Side-chain replacements in a minibinder against a DUF4897 domain

The binder covers an exposed β-strand near the C terminus of its target, a DUF4897 domain-containing protein from a Candidatus Woesearchaeota archaeon, together with a neighboring strand. Hydrophobic side chains fill the middle of this surface, and charged ones border it.

Target sequence: MFFNNNKKGQFYIFIAIVLITYAFNIARPDTIAREKPDVFKELYENFMTESTLVVNNALYREANVSETFLGFADSYADYARTRQPNFRLAYILKDEDALVVGNKLGISINVSLTNTSYNVNDGSTVTISPQDITLDVAGITYDFNIGPEEYQVKYLFRQKTSAETRIFVRK

Starting binder sequence: MTIIIYFDIGDKIHEVRIEEDPEGNVVRAYLDGKEYKEIPSDSLDDESIYDRLVNLAIKYLEELQ

Predicted complex (target, then binder):
């Protein structure tokens, strides 16, 4: 099947439909059951499903995996903030010979390698050769082991309020 | 102040919860609802307390695998 020049538009429409459908299904049972929806959980569960579909679809279409995923991550971050204004994310994408670390956490983070480290500002990315890395996010370190698979997606979600900080990590 | 970290390891999501006592004397850490550590909050006056507690929980999770 061949897609024409509306690939980004079709991609965003697909993402919006899936996000809306997922949120609708989750919210309806919680409303009926009188329990408040856990929006943070809905957002990380949906991202887990969608990120896998986005990468697999890009591979099937022989599209640029990095470009497709980064576009998805940007759109998802914007969508997630409409549901939960303090929702933030960072991601690690392995695309063959490149490891892209993207920071949308609203704060600077440190990315540590064996021999060096990078300070990555909010909204910025760094591209390095594939290797195990450690993220320092607000004083807590998270180790990520990069396996031999050509394509891997790892991520961290963070929601901070005055009373608590919630974090989800996919290693 | 409370920090809750969910780790997706394998097919299971584990919860690490780290809470300061309301009086501010101790920090308690829980893995999947079970307390595994209690540290005096003023003994080190060290921002690394949370990182050390999280890494201890990860060590326990790795031992379960």
């Amino acid at each position: 099947m061949f897609f024409n020049n509306n690939k980004k538009g079709q991609f965003y429409i697909f993402i919006a439909i899936v996000l809306i459908t997922y949120a609708f299904n989750i919210a309806r049972p919680d409303t009926i059951a009188r329990e408040k929806p856990d929006v943070f959980k809905e957002l990380y569960e949906n991202f887990m499903t969608e990120s896998t579909l986005v990468v697999n679809n890009a591979l099937y279409r022989e599209a640029n995996v990095s470009e497709t995923f980064l576009g998805f991550a940007d759109s998802y971050a914007d969508y997630a903030r409409t549901r939960q204004p303090n929702f933030r994310l960072a991601y690690i994408l392995k695309d063959e010979d490149a490891l892209v670390v993207g920071n949308k956490l609203g704060i600077s983070i440190n990315v540590s390698l064996t021999n060096t480290s990078y300070n990555v500002n909010d909204g910025s990315t760094v591209t390095i050769s594939p290797q195990d890395i450690t993220l320092d996010v607000a004083g807590i370190t998270y180790d990520f082991n990069i396996g031999p698979e050509e394509y891997q997606v790892k991520y961290l979600f963070r929601q901070k309020t005055s009373a608590e900080t919630r974090i989800f990590v996919r290693k | 102040m409370t920090i809750i970290i969910y780790f997706d390891i394998g097919d299971k999501i584990h919860e690490v919860r780290i809470e300061e006592d309301p009086e501010g004397n101790v920090v308690r850490a829980y893995l999947d609802g079970k307390e595994y550590k209690e540290i005096p909050s003023d003994s080190l006056d060290d921002e690394s307390i949370y990182d050390r507690l999280v890494n201890l929980a990860i060590k326990y999770l790795e031992e379960l695998q």

The binder has 65 residues. Higher residue numbers belong to the target, and lower ones to the binder unless stated otherwise. The binder's first strand pairs through backbone hydrogen bonds with target A163, T165, I167 and V169, while its helix lies over I140 and T141. All structures and binding effects are computed, not measured.

1. F7W/D51S/N55V alters the starting design, where F7 rests against Y142, V169 and K171, D51 contacts I140 and hydrogen-bonds to T141, and N55 grazes T141. The variant scores far below the start. W7 keeps the same partners and S51 still bonds to T141, but positions 51 and 54 lose I140. The bulkier indole may displace the helix, although the other replacements could contribute.

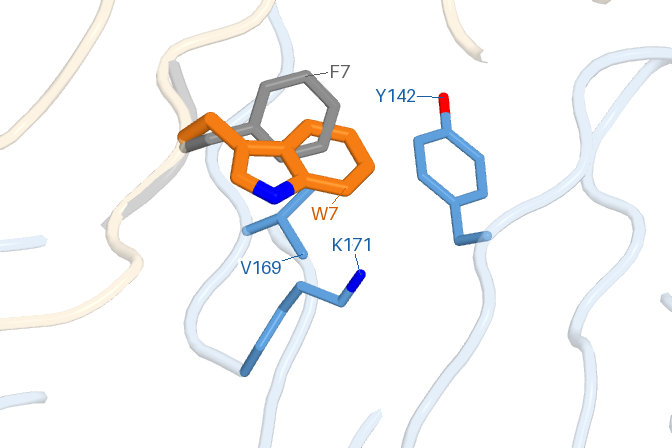
F7W beside target Y142, V169 and K171, with the old side chain gray, the new one orange and target residues blue. The close-ups each come from a single predicted structure, whose polar contacts are dashed; only those that persist from model to model count as bonds in the text.

2. F7L/I18V, also made from the start, changes the same phenylalanine and I18, which has no lasting target contact. It comes out ahead in the prediction and becomes the current lead. L7 retains V169 and K171 but leaves Y142. I5 and N55 now reach I140 as Y50 releases it, and N55 bonds to the G139 backbone. A smaller residue at position 7 may let the binder settle differently, though an indirect effect of V18 is possible.

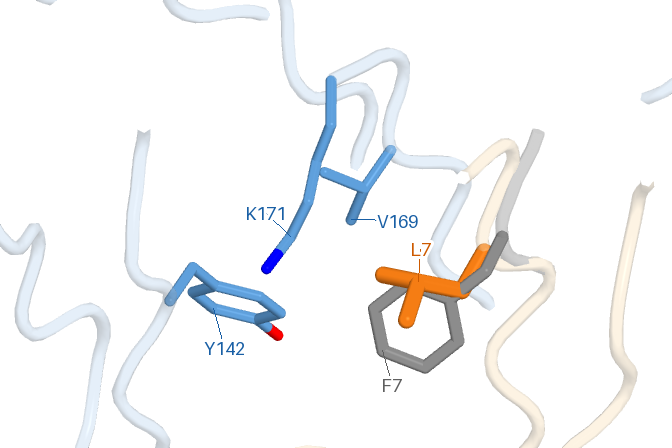
F7L with target Y142, V169 and K171.

3. L7V/D8L replaces the leucine touching V169 and K171 and the aspartate that forms a salt bridge with R170. The pair is predicted to be harmless but brings no gain, so the lead stands. V7 touches only V169. L8 loses the bridge and the backbone bond to K171, yet still lies against R170. New contacts by I3 and Y6 may compensate.

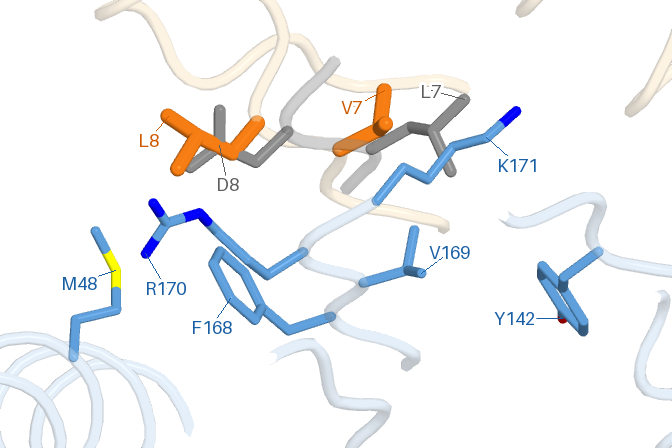
D8L and L7V with target Y142, F168, V169, R170 and K171.

4. I3Q/I4H/V54W changes I3, which skims T165; I4, whose backbone pairs with T165 and I167; and V54, which contacts I140. The variant is computed to be strongly unfavorable. No reliable bound arrangement emerges, so contacts cannot explain the result. Tryptophan might crowd I140, or the more polar residues might destabilize the pairing strand.

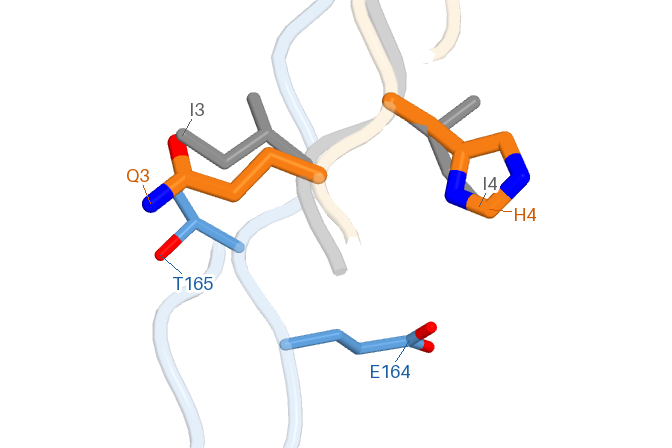
I4H and I3Q near target E164 and T165.

5. T2D/I9Y/E62Y replaces T2 beside E164, I9 against K171, and E62, which forms a salt bridge with K171 and bonds to the D143 backbone. It falls far behind in the prediction. D2 puts negative charge near E164, Y9 leaves the target, and Y62 exchanges the bridge for a hydrogen bond. The bridge from K59 to D143 also disappears. Repulsion and lost charge pairs plausibly share the cost.

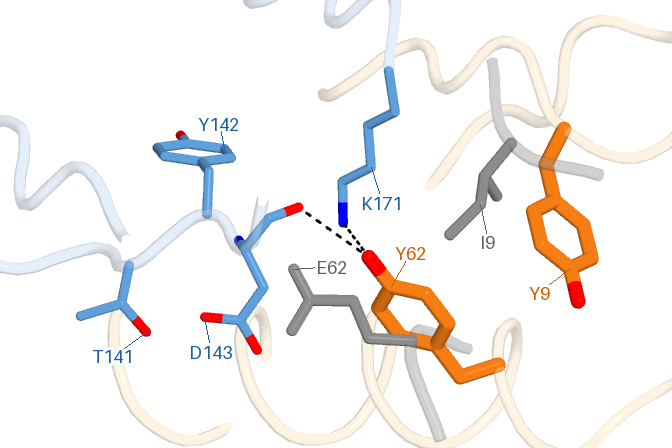
E62Y and I9Y with target T141, Y142, D143 and K171.

6. I3M/D8K/I9V alters the light contact with T165, the bridge to R170 and the loop contact with K171, respectively. This combination is expected to reduce affinity. M3 reaches I140 and T165, and K8 keeps its backbone bonds, but neither V9 nor L7 holds K171. Since variant 3 tolerates losing the bridge, positive charge beside R170 or poorer packing around K171 is the likelier cause.

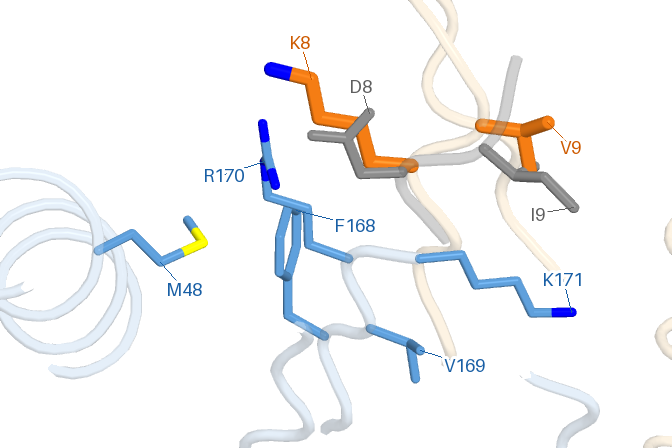
D8K and I9V with target F168, V169, R170 and K171.

7. T2S/I4E/L7I changes T2 next to E164, I4 paired with T165 and I167, and L7 against V169 and K171. It scores about level with the current lead and is not kept. E4 gains a salt bridge to R166 but sits near the like-charged E164, while I7 loses V169. These effects may cancel, with backbone pairing preserved.

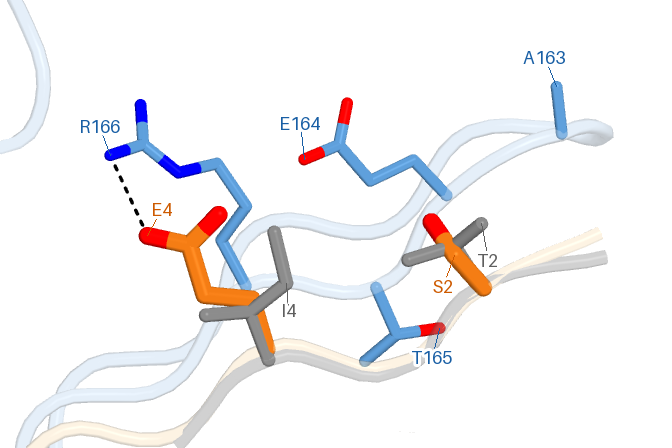
I4E and T2S with target A163, E164, T165 and R166.

8. T2R/E62D replaces the threonine touching E164 and the glutamate engaging D143 and K171. The pair is computed to be neutral, leaving the lead unchanged. R2 forms a salt bridge with E164. The shorter D62 keeps its bridge to K171 but loses its packing and its bond to the D143 backbone. The new charge pair may be worth little, or may be offset by those losses.

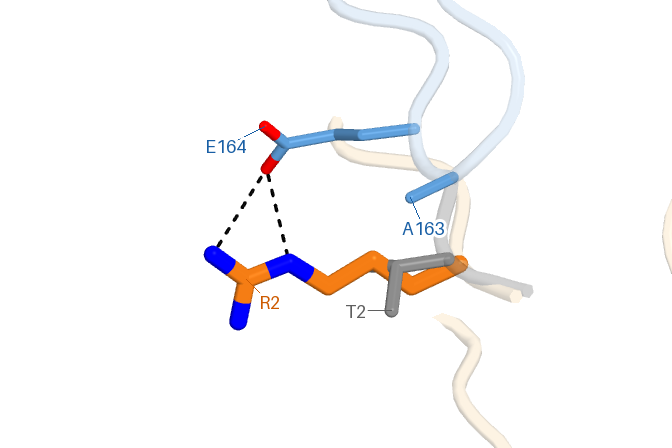
T2R beside target A163 and E164.

9. M1D/E62D combines the same shortening beside D143 and K171 with a change at M1, which only brushes A163. This variant scores below the current lead. D62 behaves as before, and D1 makes only faint contact with S162 and A163. Comparison with variant 8 suggests a cost from D1 or from the absence of R2, but the contacts do not settle which.

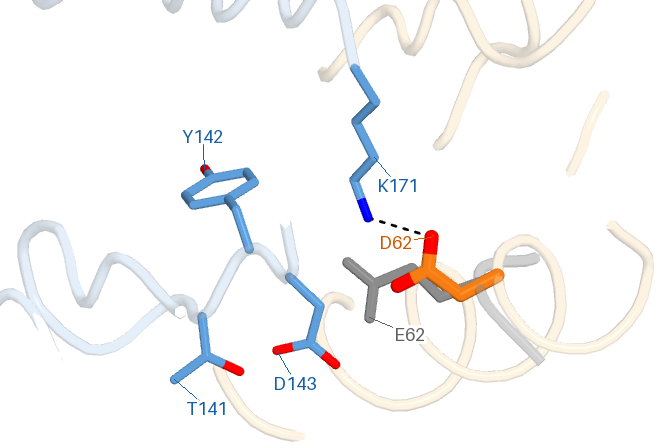
E62D with target T141, Y142, D143 and K171.

10. D8W/E62W replaces the acidic partners of R170 and K171. It is predicted to be very harmful. W8 spreads over target M48, F168 and R170, and W62 over D143, F144, N145 and K171, but neither can form a salt bridge. Broader contact apparently fails to make up for placing bulky, uncharged rings at this basic end of the site.

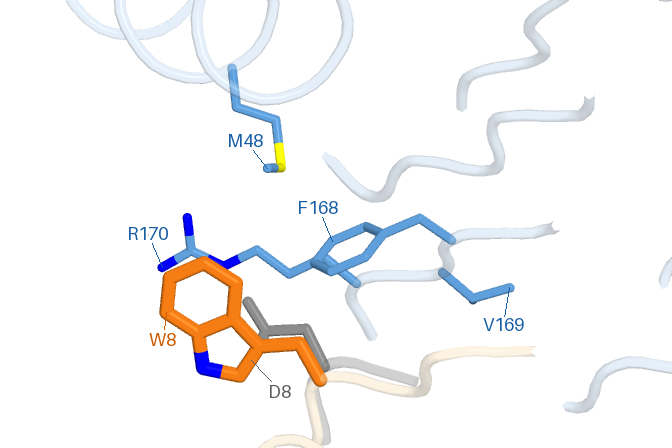
D8W with target M48, F168, V169 and R170.

11. Y6E/D51Q/V54A changes Y6, which lies against F168, and D51 and V54, which both contact I140. The variant is computed to be favorable and becomes the current lead, retaining F7L/I18V. E6 hydrogen-bonds to target Y44 while keeping F168, Q51 bonds to the A138 backbone, and A54 still touches I140. Elsewhere, I3 gains I140, L7 gains Y142 and I13 regains F168. New hydrogen bonds and less bulk and charge over I140 may all help; no replacement is tested alone.

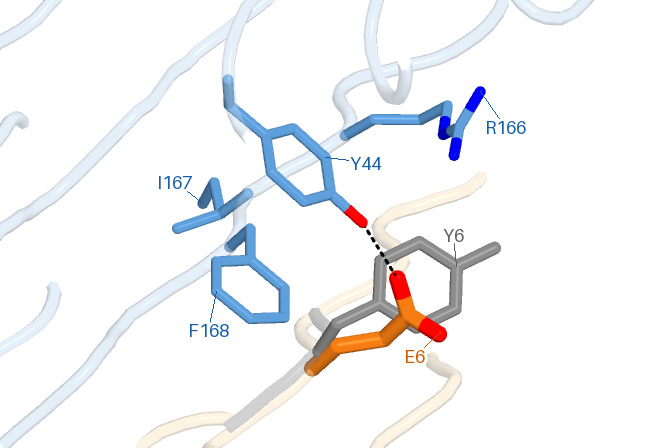
Y6E with target Y44, R166, I167 and F168.

12. T2R/E62D is applied to the new lead, where T2 makes only backbone bonds, to A163 and T165, and E62 still engages D143 and K171. Predicted affinity is essentially unchanged, and the pair is set aside. R2 again bridges to E164, and D62 keeps its bridge to K171 while losing its packing, suggesting the same balance as in variant 8.

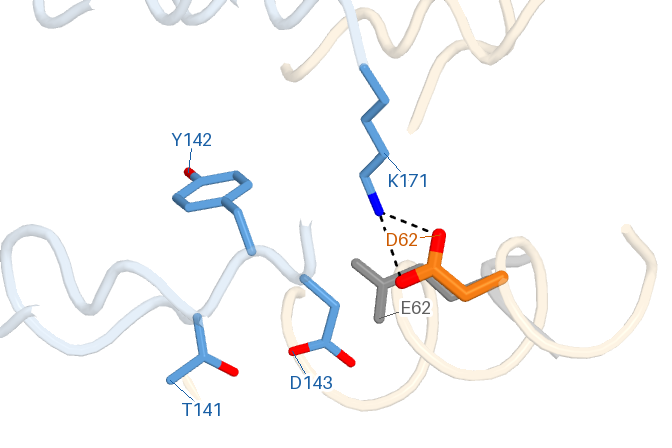
E62D beside target Y142, D143 and K171.

13. T2R/E35L/A57G changes the backbone-paired T2 along with E35 and A57, neither of which steadily touches the target. It comes out even in the prediction and is not adopted. R2 bridges to E164, but L7 loses Y142 and V169, and K59 loses its bridge to D143. Replacements away from the interface may shift the fit enough to offset any gain.

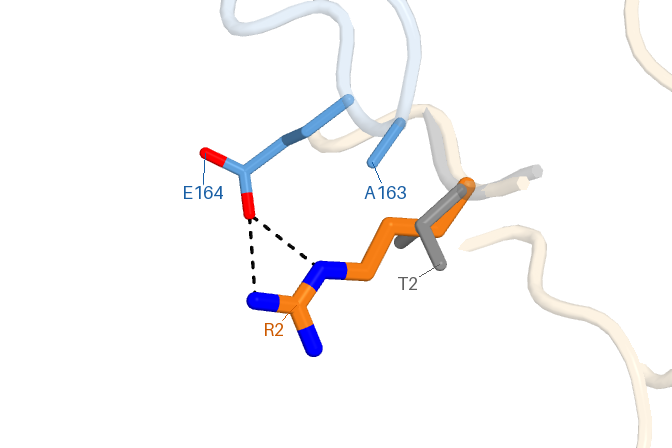
T2R with target A163 and E164.

14. P40K/E62D alters the binder's P40, which lies off the interface, and E62 beside D143 and K171. The variant scores alongside the current lead, which stays. K40 makes no lasting target contact, and D62 retains the K171 bridge. With no R2 present to compensate, the result suggests that glutamate's extra reach matters little here.

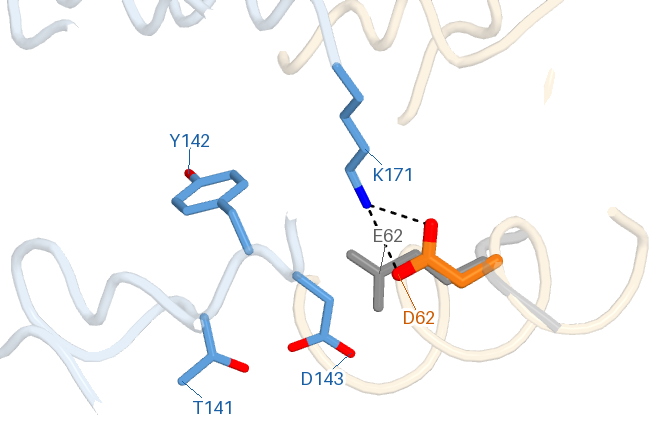
E62D near target T141, Y142, D143 and K171.

15. T2R/L56E/A57G replaces T2, paired with A163 and T165, and two helix residues without steady target contacts. The set is predicted to be harmless but is not carried forward. R2 bridges to E164, N55 regains I140, and E56 and G57 stay clear of the target. The repeated lack of benefit suggests that this peripheral bridge adds little, perhaps because water competes for both charges.

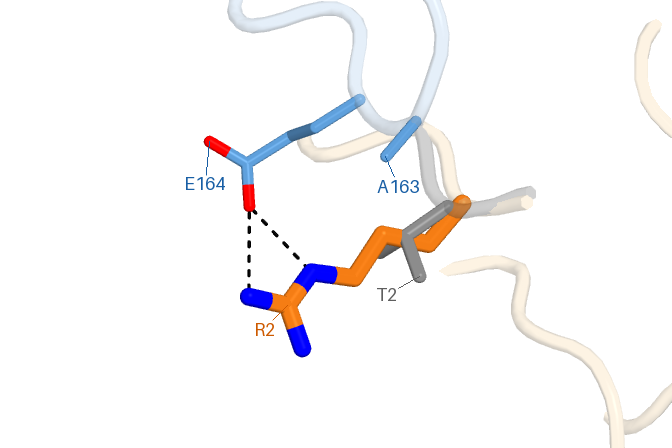
T2R near target A163 and E164.

16. D8E/I58V/E62L changes the partner of R170, the isoleucine against Y142, and the glutamate at D143 and K171. Its computed effect is neutral, so the lead holds. E8 preserves the R170 bridge and adds contact with F168, whereas V58 and L62 scarcely reach the target. Removing the negative charge near D143 may help offset the lost K171 bridge.

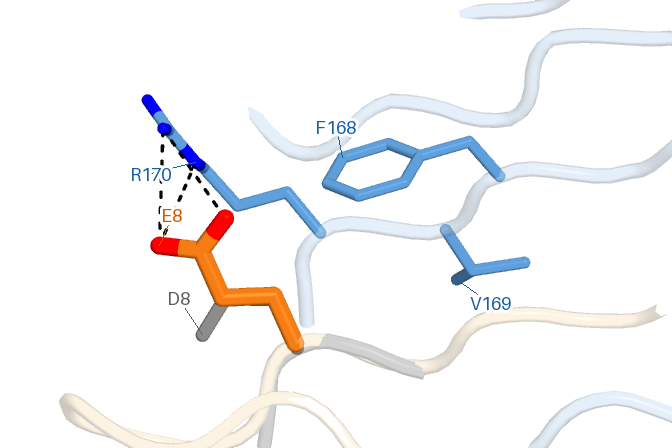
D8E with target F168, V169 and R170.

17. E6W/E47Q/Q51S replaces side chains that hydrogen-bond to target Y44, bridge to K160 and bond to the A138 backbone, respectively. Affinity is expected to stay about the same, and the lead is retained. Those polar links vanish, but W6 lies against target F40, R166 and F168. Aromatic packing on this face may substitute for them.

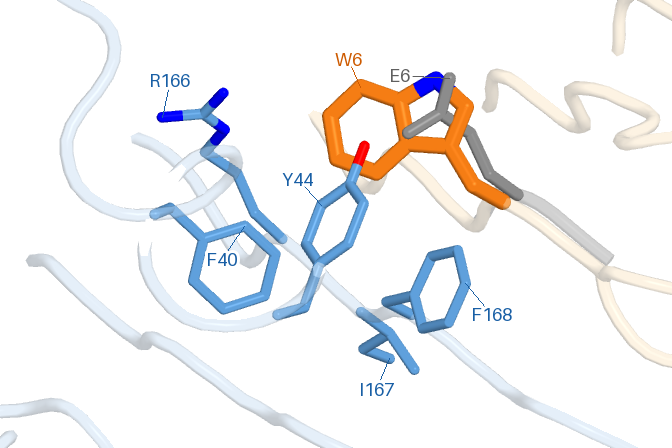
E6W with target F40, Y44, R166, I167 and F168.

18. I5W/E6F/Q51R changes I5, which contacts I140 and I167; E6, bonded to target Y44; and Q51, bonded to A138. The variant scores far below the current lead. W5 adds packing and a hydrogen bond with Y142, but L7 loses Y142 and I3 loses I140. F6 and R51 give up the Y44 and A138 bonds. Because variant 17 tolerates losing those bonds with an aromatic at position 6, crowding by W5 or the charge of R51 over I140 is the more plausible cause.

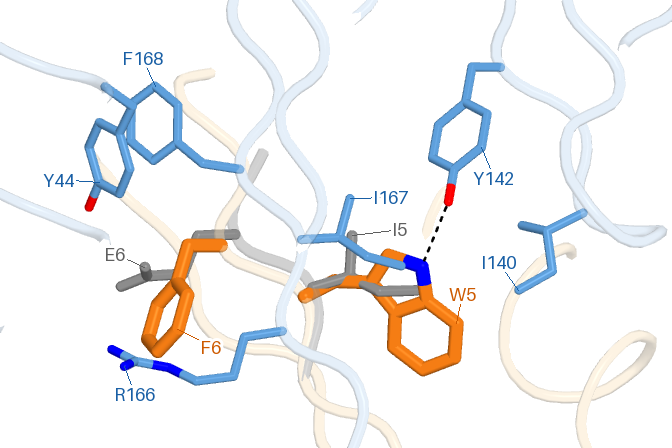
E6F and I5W with target Y44, I140, Y142, R166, I167 and F168.

The best design overall is variant 11, which carries Y6E/F7L/I18V/D51Q/V54A. It scores above the start and has a confidently predicted interface.

Final binder sequence: MTIIIELDIGDKIHEVRVEEDPEGNVVRAYLDGKEYKEIPSDSLDDESIYQRLANLAIKYLEELQ

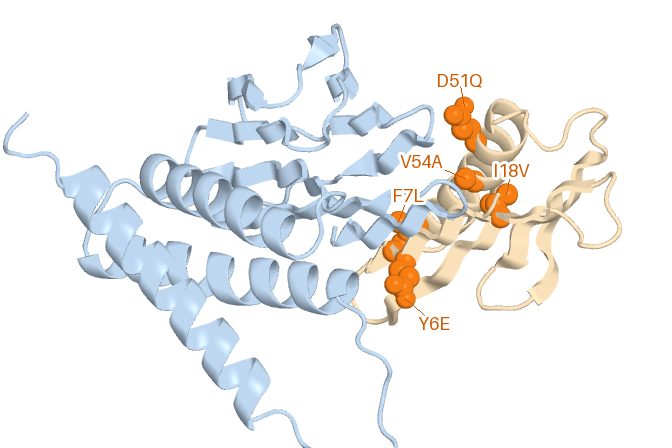
The final complex, with the target pale blue, the binder pale orange and side chains that differ from the start as orange spheres.

For this target, the predictions favor a strand whose positions 2, 4, 6 and 8 pair with the target backbone from A163 to K171. Between them, moderately sized aliphatic residues at 3, 5 and 7 cover I140, Y142, I167 and V169. Position 6 accepts either glutamate directed at target Y44 or tryptophan over F168. On the helix, the favored combination is a small residue at 54 against I140 and neutral polar residues at 51 and 55 that bond to the nearby target backbone. Acidic residues at 8 and 62 suit R170 and K171: variants lacking either bridge can hold level, but the one with tryptophan at both falls far behind.

Added salt bridges to E164 or R166 bring no net predicted gain. The predictions disfavor variants with tryptophan at 5, 7 or 54, aromatics at 62, aspartate at 1 or 2, lysine at 8, or replacements of I9 that give up K171. Each of these preferences is inferred from replacements made in combination.